Substitutions in a nanobody modelled against an Hpt domain-containing protein

The target was an Hpt domain-containing protein from an Actinomycetes bacterium.

Target sequence: MFIAQNKNATGGGDGAGPLENDLGPEVYRELLTDFLSHLTSQLAAIKDAAATGDVPAARRMAHQIKGTALSFGAVHLDELADRLLRLDPDEGELLRLCAGDVEEEVGQLQAD

Starting nanobody, numbered sequentially along the chain: QVQLVESGGGPVEAGGSLRLSCAASGRSLSDYNVAWFRQAPGKEREFLSVLLVSRGFTSIADSVKGRFTMSRDPAKITVYLQMNGLKPEDTAVYYCAAVPASSGSLFDLFFGFSDWGQGTQVTVSS

All structures and binding outcomes were computed, and none was tested by experiment.

In round 1, L109->K was predicted to bind worse than the starting design. Binder L109, in CDR3, had made no stable contact with the target, and the lysine variant could not be placed reliably, so the contacts did not explain the loss. The starting sequence remained the working design.

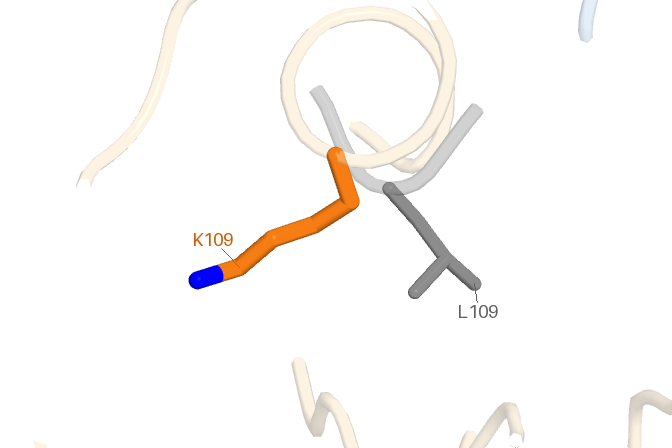
L109->K, with no target residue near enough to draw; close-ups show old side chains in gray, new ones in orange and target residues in blue. Each close-up shows one of several predicted models, with close polar atoms joined by dashes; the text counts only contacts that most of the models share.

Round 2 tested L106->R, and predicted affinity fell sharply. This CDR3 leucine had packed against target E30 and L31. Arginine might in principle have paired with the glutamate, but no dependable pose emerged. A long, charged side chain probably suited the nonpolar surface of L31 poorly.

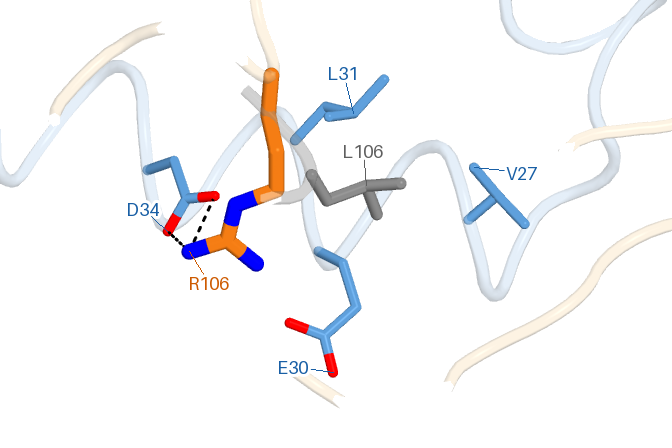
L106->R beside target V27, E30, L31 and D34.

F111->M, in round 3, was predicted to be deleterious. The CDR3 phenylalanine had rested on target T68, S71 and F72, whereas the methionine variant had no well-defined position. Methionine is also hydrophobic, which suggested that the flat, rigid ring mattered.

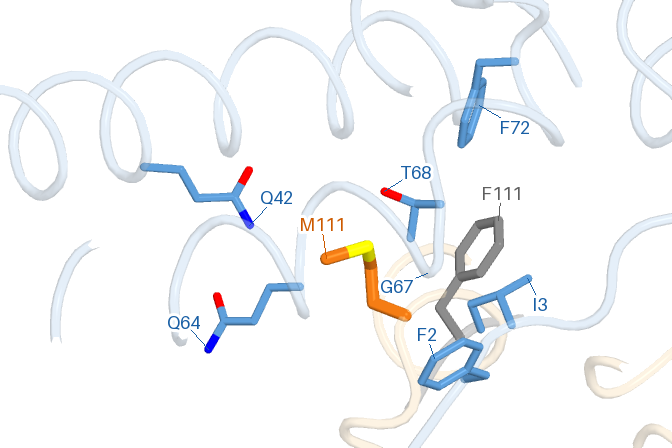
F111->M with target residues including G67, T68 and F72.

Round 4 combined L52->R/L109->S/F110->Y, which was predicted to bind much worse. Binder L52, in CDR2, had touched target V27, and F110, in CDR3, had covered target F2, L23, V27 and L31. Adding a charge and a hydroxyl at this hydrophobic patch may have been costly, but the pose was uncertain and no single substitution could be blamed.

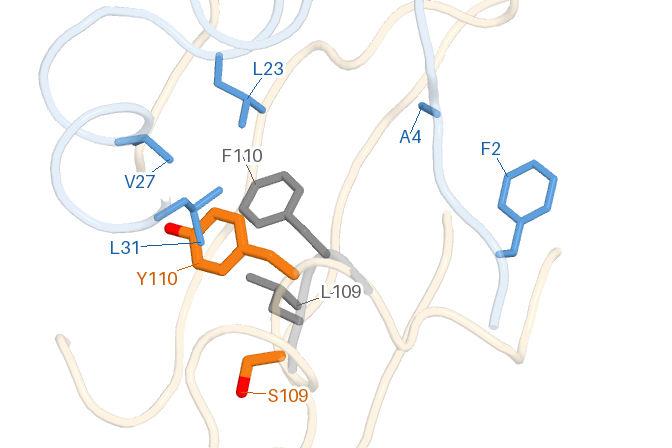
F110->Y and L109->S near target F2, L23, V27 and L31.

Predicted affinity fell in round 5 with F110->S/F111->Y/F113->L. These CDR3 substitutions removed one packing ring, added a hydroxyl to another and replaced a third that had only grazed target M1. The complex could not be modelled with confidence, although lost hydrophobic surface at binder position 110 was a plausible contributor.

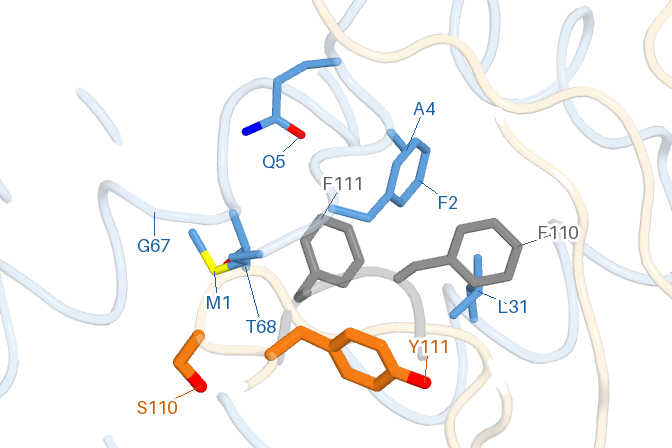
F111->Y and F110->S overlaid on the earlier pose, near target F2, L31, G67 and T68.

In round 6, F57->Y/L109->D/F111->V was predicted to be very harmful. Binder F57, in CDR2, had packed on target E26 and V27, and no reliable arrangement was found for the variant. Valine probably could not replace the ring of binder F111 against target T68, S71 and F72, but its effect was not separated from the others.

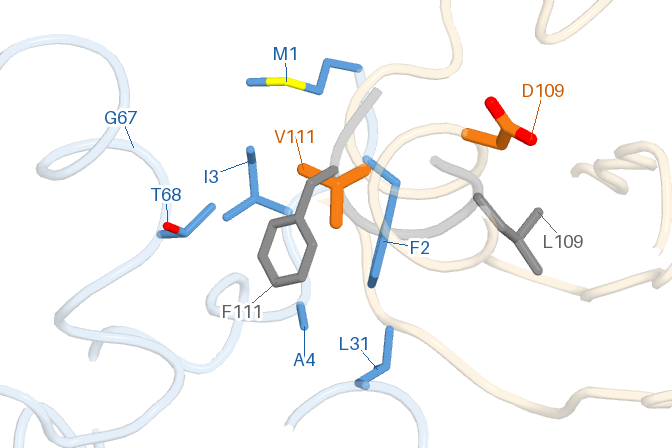
F111->V and L109->D overlaid on the earlier pose, near target F2, L31, G67 and T68.

The round 7 variant, F107->Y/F110->D/F113->Y, was predicted to bind far worse. Binder F107, in CDR3, had lain across target L31, D34, F35, H38 and T68. The new contacts could not be established. Aspartate at binder position 110 was one likely liability, since burying a carboxylate among nonpolar residues strips it of water without supplying a partner.

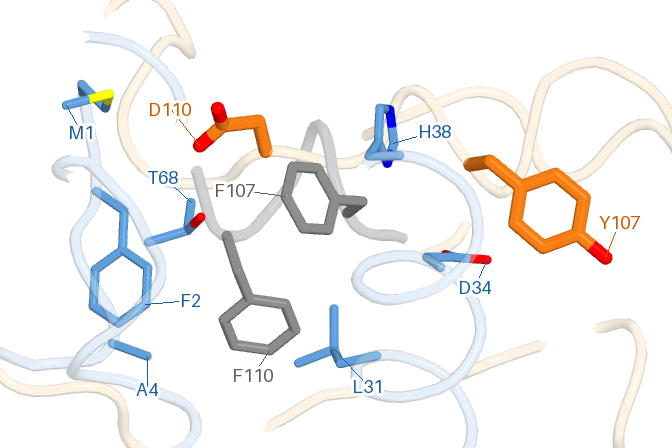
F107->Y and F110->D overlaid on the earlier pose, near target L31, D34, H38 and T68.

Round 8 made the single substitution F110->L, which was predicted to be neutral. Leucine kept target L31 but gave up F2, L23 and V27. Binder V50 and R55 also lost packing, while binder S59 gained a hydrogen bond to the target D22 backbone and binder F107 reached target F72. These shifts may have offset one another. The substitution was not carried forward.

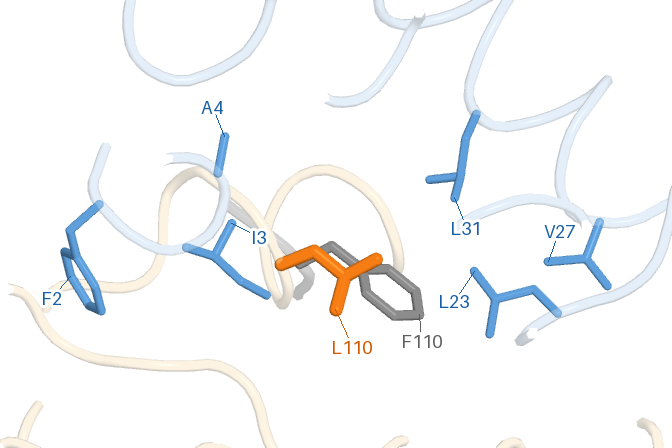
F110->L among target F2, L23, V27 and L31.

With F111->L in round 9, predicted affinity dropped steeply. The packing on target T68, S71 and F72 gave way to an unresolved pose. Together with the methionine result, this implied that a nonaromatic hydrophobic side chain was insufficient at binder position 111.

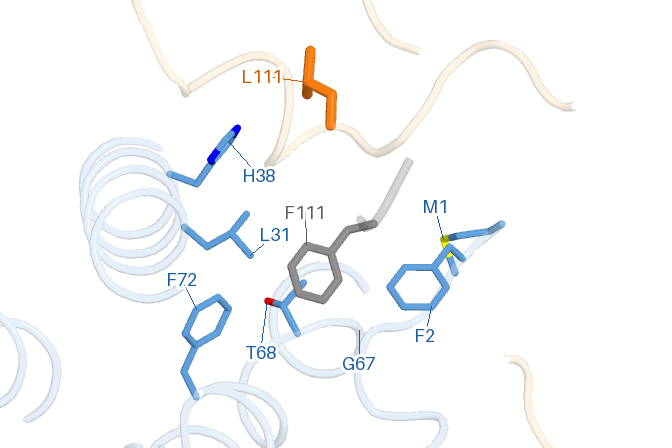
F111->L overlaid on the earlier pose, near target G67, T68 and F72.

Round 10 introduced V53->P/T58->I/A101->P, which was predicted to bind much better. None of these positions, two in CDR2 and one in CDR3, held a stable target contact before or after. The pose shifted, however. Binder F57 gained packing on target L23, S59 hydrogen-bonded to the target D22 backbone, and the backbone of framework D62 also bonded to D22. Binder V50 left target V27, and binder R55 lost its packing on target E30 but moved clear of the like-charged target R29.

Proline restricts the backbone and β-branched isoleucine favors extended conformations, so the substitutions may have acted by shaping the loops. Their individual contributions were unknown. This variant became the working design.

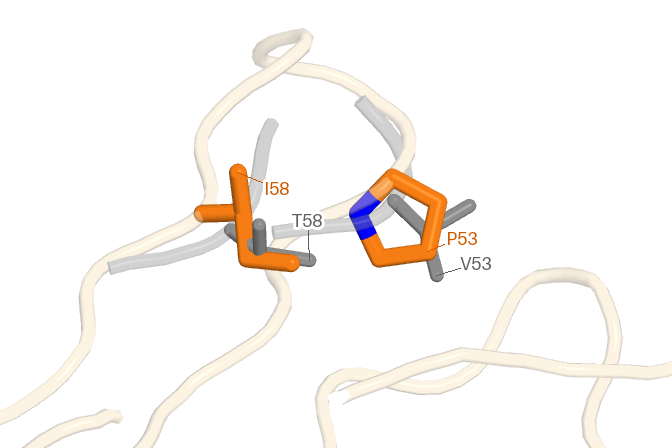
V53->P and T58->I with the earlier binder overlaid on the new pose, and no target residue near enough to draw.

In round 11, L52->F/S105->Q/F107->Y was predicted to be strongly deleterious. Binder F52 still packed on target V27, but Q105 lost the serine's slight contact with target D34, and Y107 kept target D34, F35, H38 and F72 while losing L31 and T68. In the altered pose, binder F57 traded target L23 and V27 for E26, and framework F47 left target D22. Weaker hydrophobic packing in both loops may have accounted for the result.

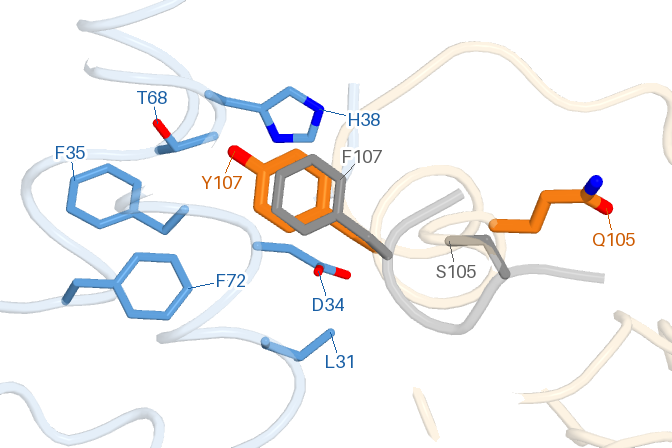
F107->Y and S105->Q near target L31, D34, F35, H38 and F72.

L52->I/F107->W/F111->R, in round 12, was predicted to bind much worse. In the working design, binder F111 packed on target L19 as well as T68, S71 and F72. Arginine brought a charge to that uncharged site, and tryptophan added bulk at binder position 107. Either could have disrupted packing, but the model settled on no trustworthy pose.

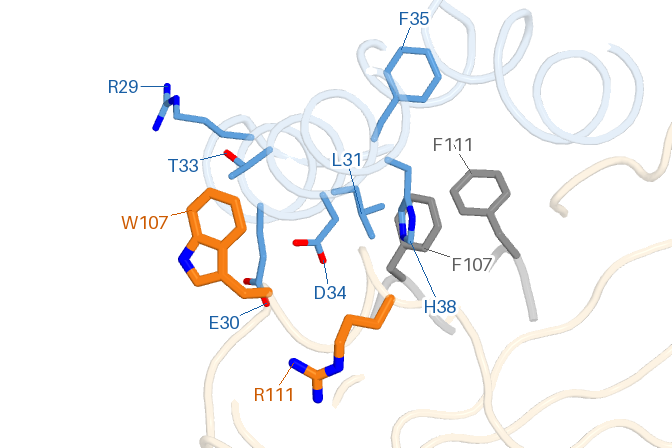
F107->W and F111->R overlaid on the earlier pose, near target L31, D34, F35 and H38.

Round 13 tested S59->A/S105->I/F107->Y, and predicted affinity fell. Alanine removed the hydroxyl bond to the target D22 backbone, and binder D62 also lost its bond to D22. As the pose moved, binder I105 packed on target H38, while Y107 left target L31, D34, F35 and H38, kept T68 and F72, and hydrogen-bonded to S71. Binder R55 gained a salt bridge to target D34. The new interactions apparently did not make up for those lost.

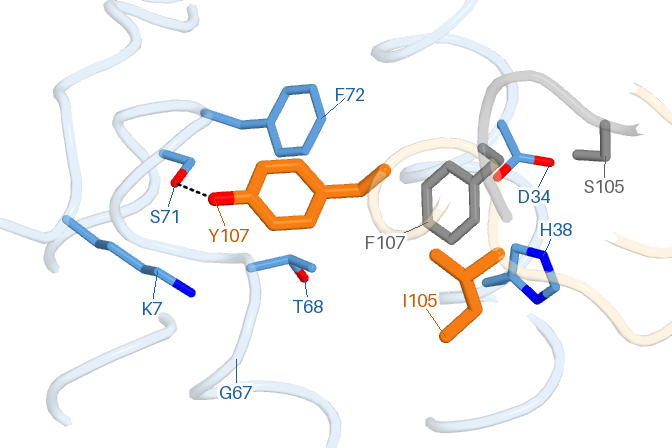
F107->Y and S105->I near target H38, T68, S71 and F72.

For L52->F/L106->F/F110->L in round 14, predicted affinity fell markedly. Binder L52 had packed on target V27, L106 had only brushed V27, E30 and L31, and F110 had covered L19, L23 and L31. The variant's placement was uncertain. Because F110->L had been predicted to be harmless in the starting design, crowding by the two new rings was a reasonable suspicion, though the pose had changed since that test.

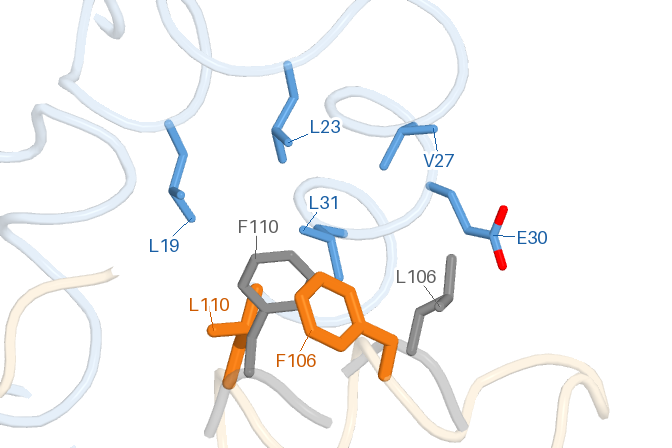
F110->L and L106->F overlaid on the earlier pose, near target L19, L23, V27 and L31.

In round 15, F57->Y was predicted to be beneficial. Phenylalanine had packed on target L23 and V27. Tyrosine kept V27 and exchanged the L23 contact for a hydrogen bond to the backbone of target G24, while binder L106 gained packing on target E30. The position appeared to suit a ring with a polar tip, able to cover the valine and reach the adjacent loop. This substitution had also been present in round 6, where its companions and the different background could have masked it. It was added to the working design.

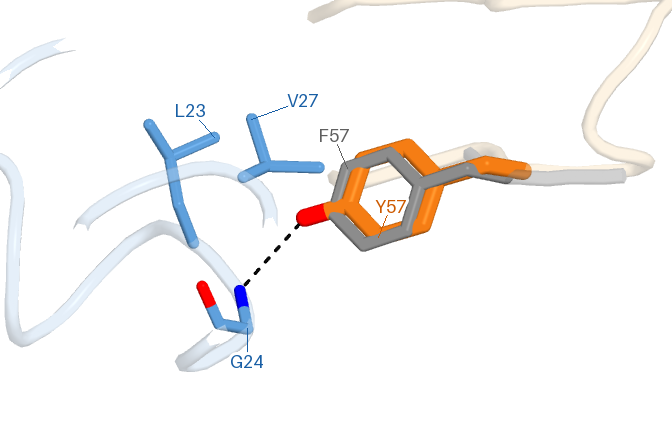
F57->Y with the earlier binder overlaid on the new pose, beside target L23, G24 and V27.

Round 16 combined S59->F/L106->W/F110->I, which was predicted to be severely harmful. Phenylalanine could not supply the serine's hydrogen bond to target D22, tryptophan added bulk beside target E30, and isoleucine replaced the ring on target L19, L23 and L31. Without a credible pose, these possible causes could not be distinguished.

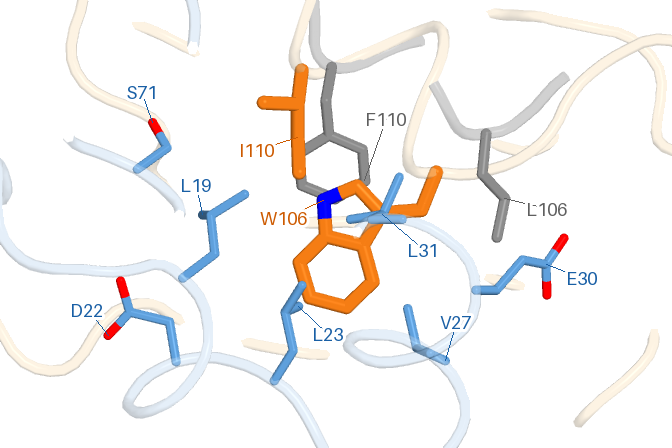
L106->W and F110->I overlaid on the earlier pose, near target L19, L23, E30 and L31.

F107->A, in round 17, was predicted to bind far worse. Phenylalanine had packed on target D34, F35, H38 and F72, and alanine retained only D34. This single substitution indicated that contact with the target's aromatic cluster was a major part of the modelled interface.

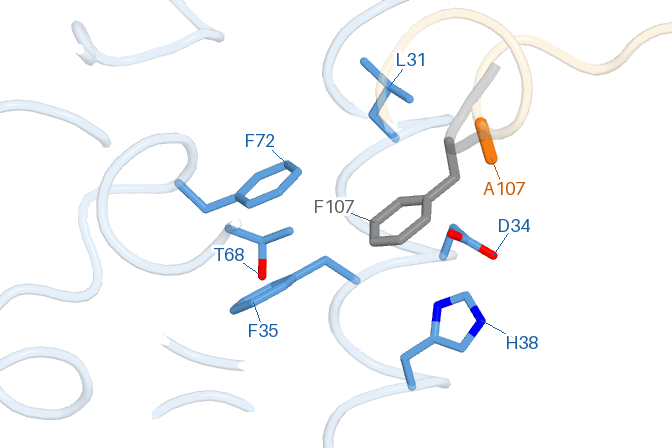
F107->A facing target D34, F35, H38 and F72.

In round 18, L52->F caused a large fall in predicted affinity. Leucine had only skimmed target V27, and phenylalanine packed against it, but the pose shifted and binder Y57 lost both V27 and its hydrogen bond to target G24. Binder F47 left target L19, and it and binder F110 met target F2. The larger ring seemed to displace its neighbor, and may also have contributed to the losses in rounds 11 and 14.

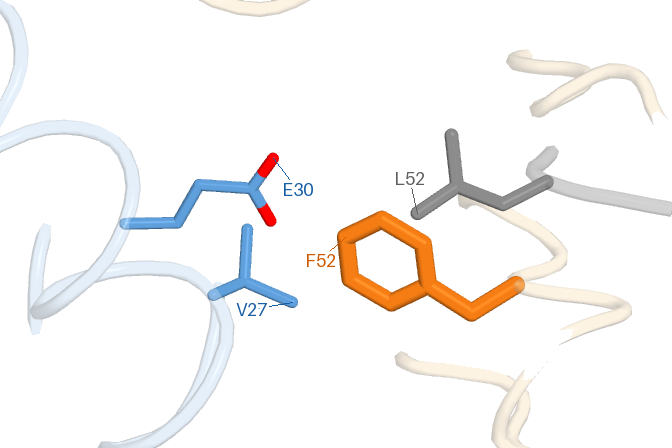
L52->F beside target V27 and E30.

Round 19 tested R55->S/Y57->R/F107->I, which was predicted to be highly deleterious. Binder S55 replaced the salt bridge to target E30 with a hydrogen bond. Binder R57 formed salt bridges to target E26 and E30 but lost the bond to G24. Binder I107 kept target F35 and F72 and bonded to D34 through its backbone, but lost H38. The pose moved, and binder S59 and D62 both released target D22. The added charge pairing apparently did not compensate for these losses.

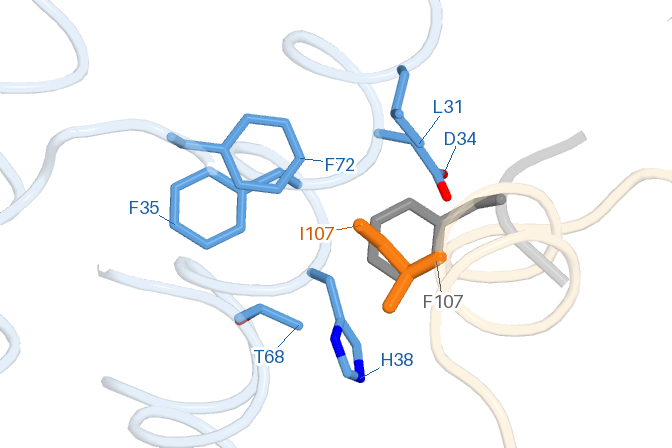
F107->I near target D34, F35, H38 and F72.

The best design overall was that of round 15, carrying V53->P/F57->Y/T58->I/A101->P. It was predicted to bind much better than the starting nanobody, with moderate confidence in the modelled interface.

Final sequence: QVQLVESGGGPVEAGGSLRLSCAASGRSLSDYNVAWFRQAPGKEREFLSVLLPSRGYISIADSVKGRFTMSRDPAKITVYLQMNGLKPEDTAVYYCAAVPPSSGSLFDLFFGFSDWGQGTQVTVSS

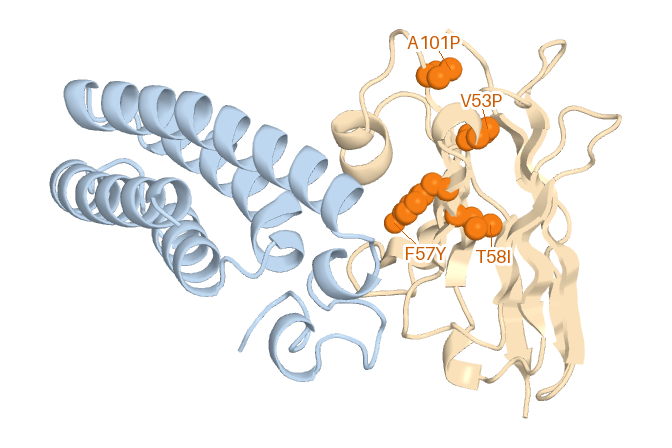
The final complex, with the target in pale blue, the binder in pale orange and side chains that differ from the start as orange spheres.

Against this target, the predictions favored a hydrophobic CDR3 core. Binder F107 lay on target D34, F35, H38 and F72, and binder F111 on target L19, T68, S71 and F72, and no tested replacement improved on phenylalanine at either position. Binder F110 covered target L19, L23 and L31, with leucine tolerated in the starting design. Around this core, the favored design had framework F47 on target L19, D22 and L23, Y57 bridging target V27 and the G24 backbone, S59 and the D62 backbone hydrogen-bonding to target D22, and R55 paired with target E30. It also kept P53, I58 and P101, which were predicted to be helpful as a set without stable target contacts. The predictions disfavored a larger ring at binder position 52, arginine at 106, lysine at 109, and loss of the ring at 107 or 111. Variants that gained local packing or salt bridges while losing the hydrogen bonds to target D22 or G24 were also predicted to bind worse.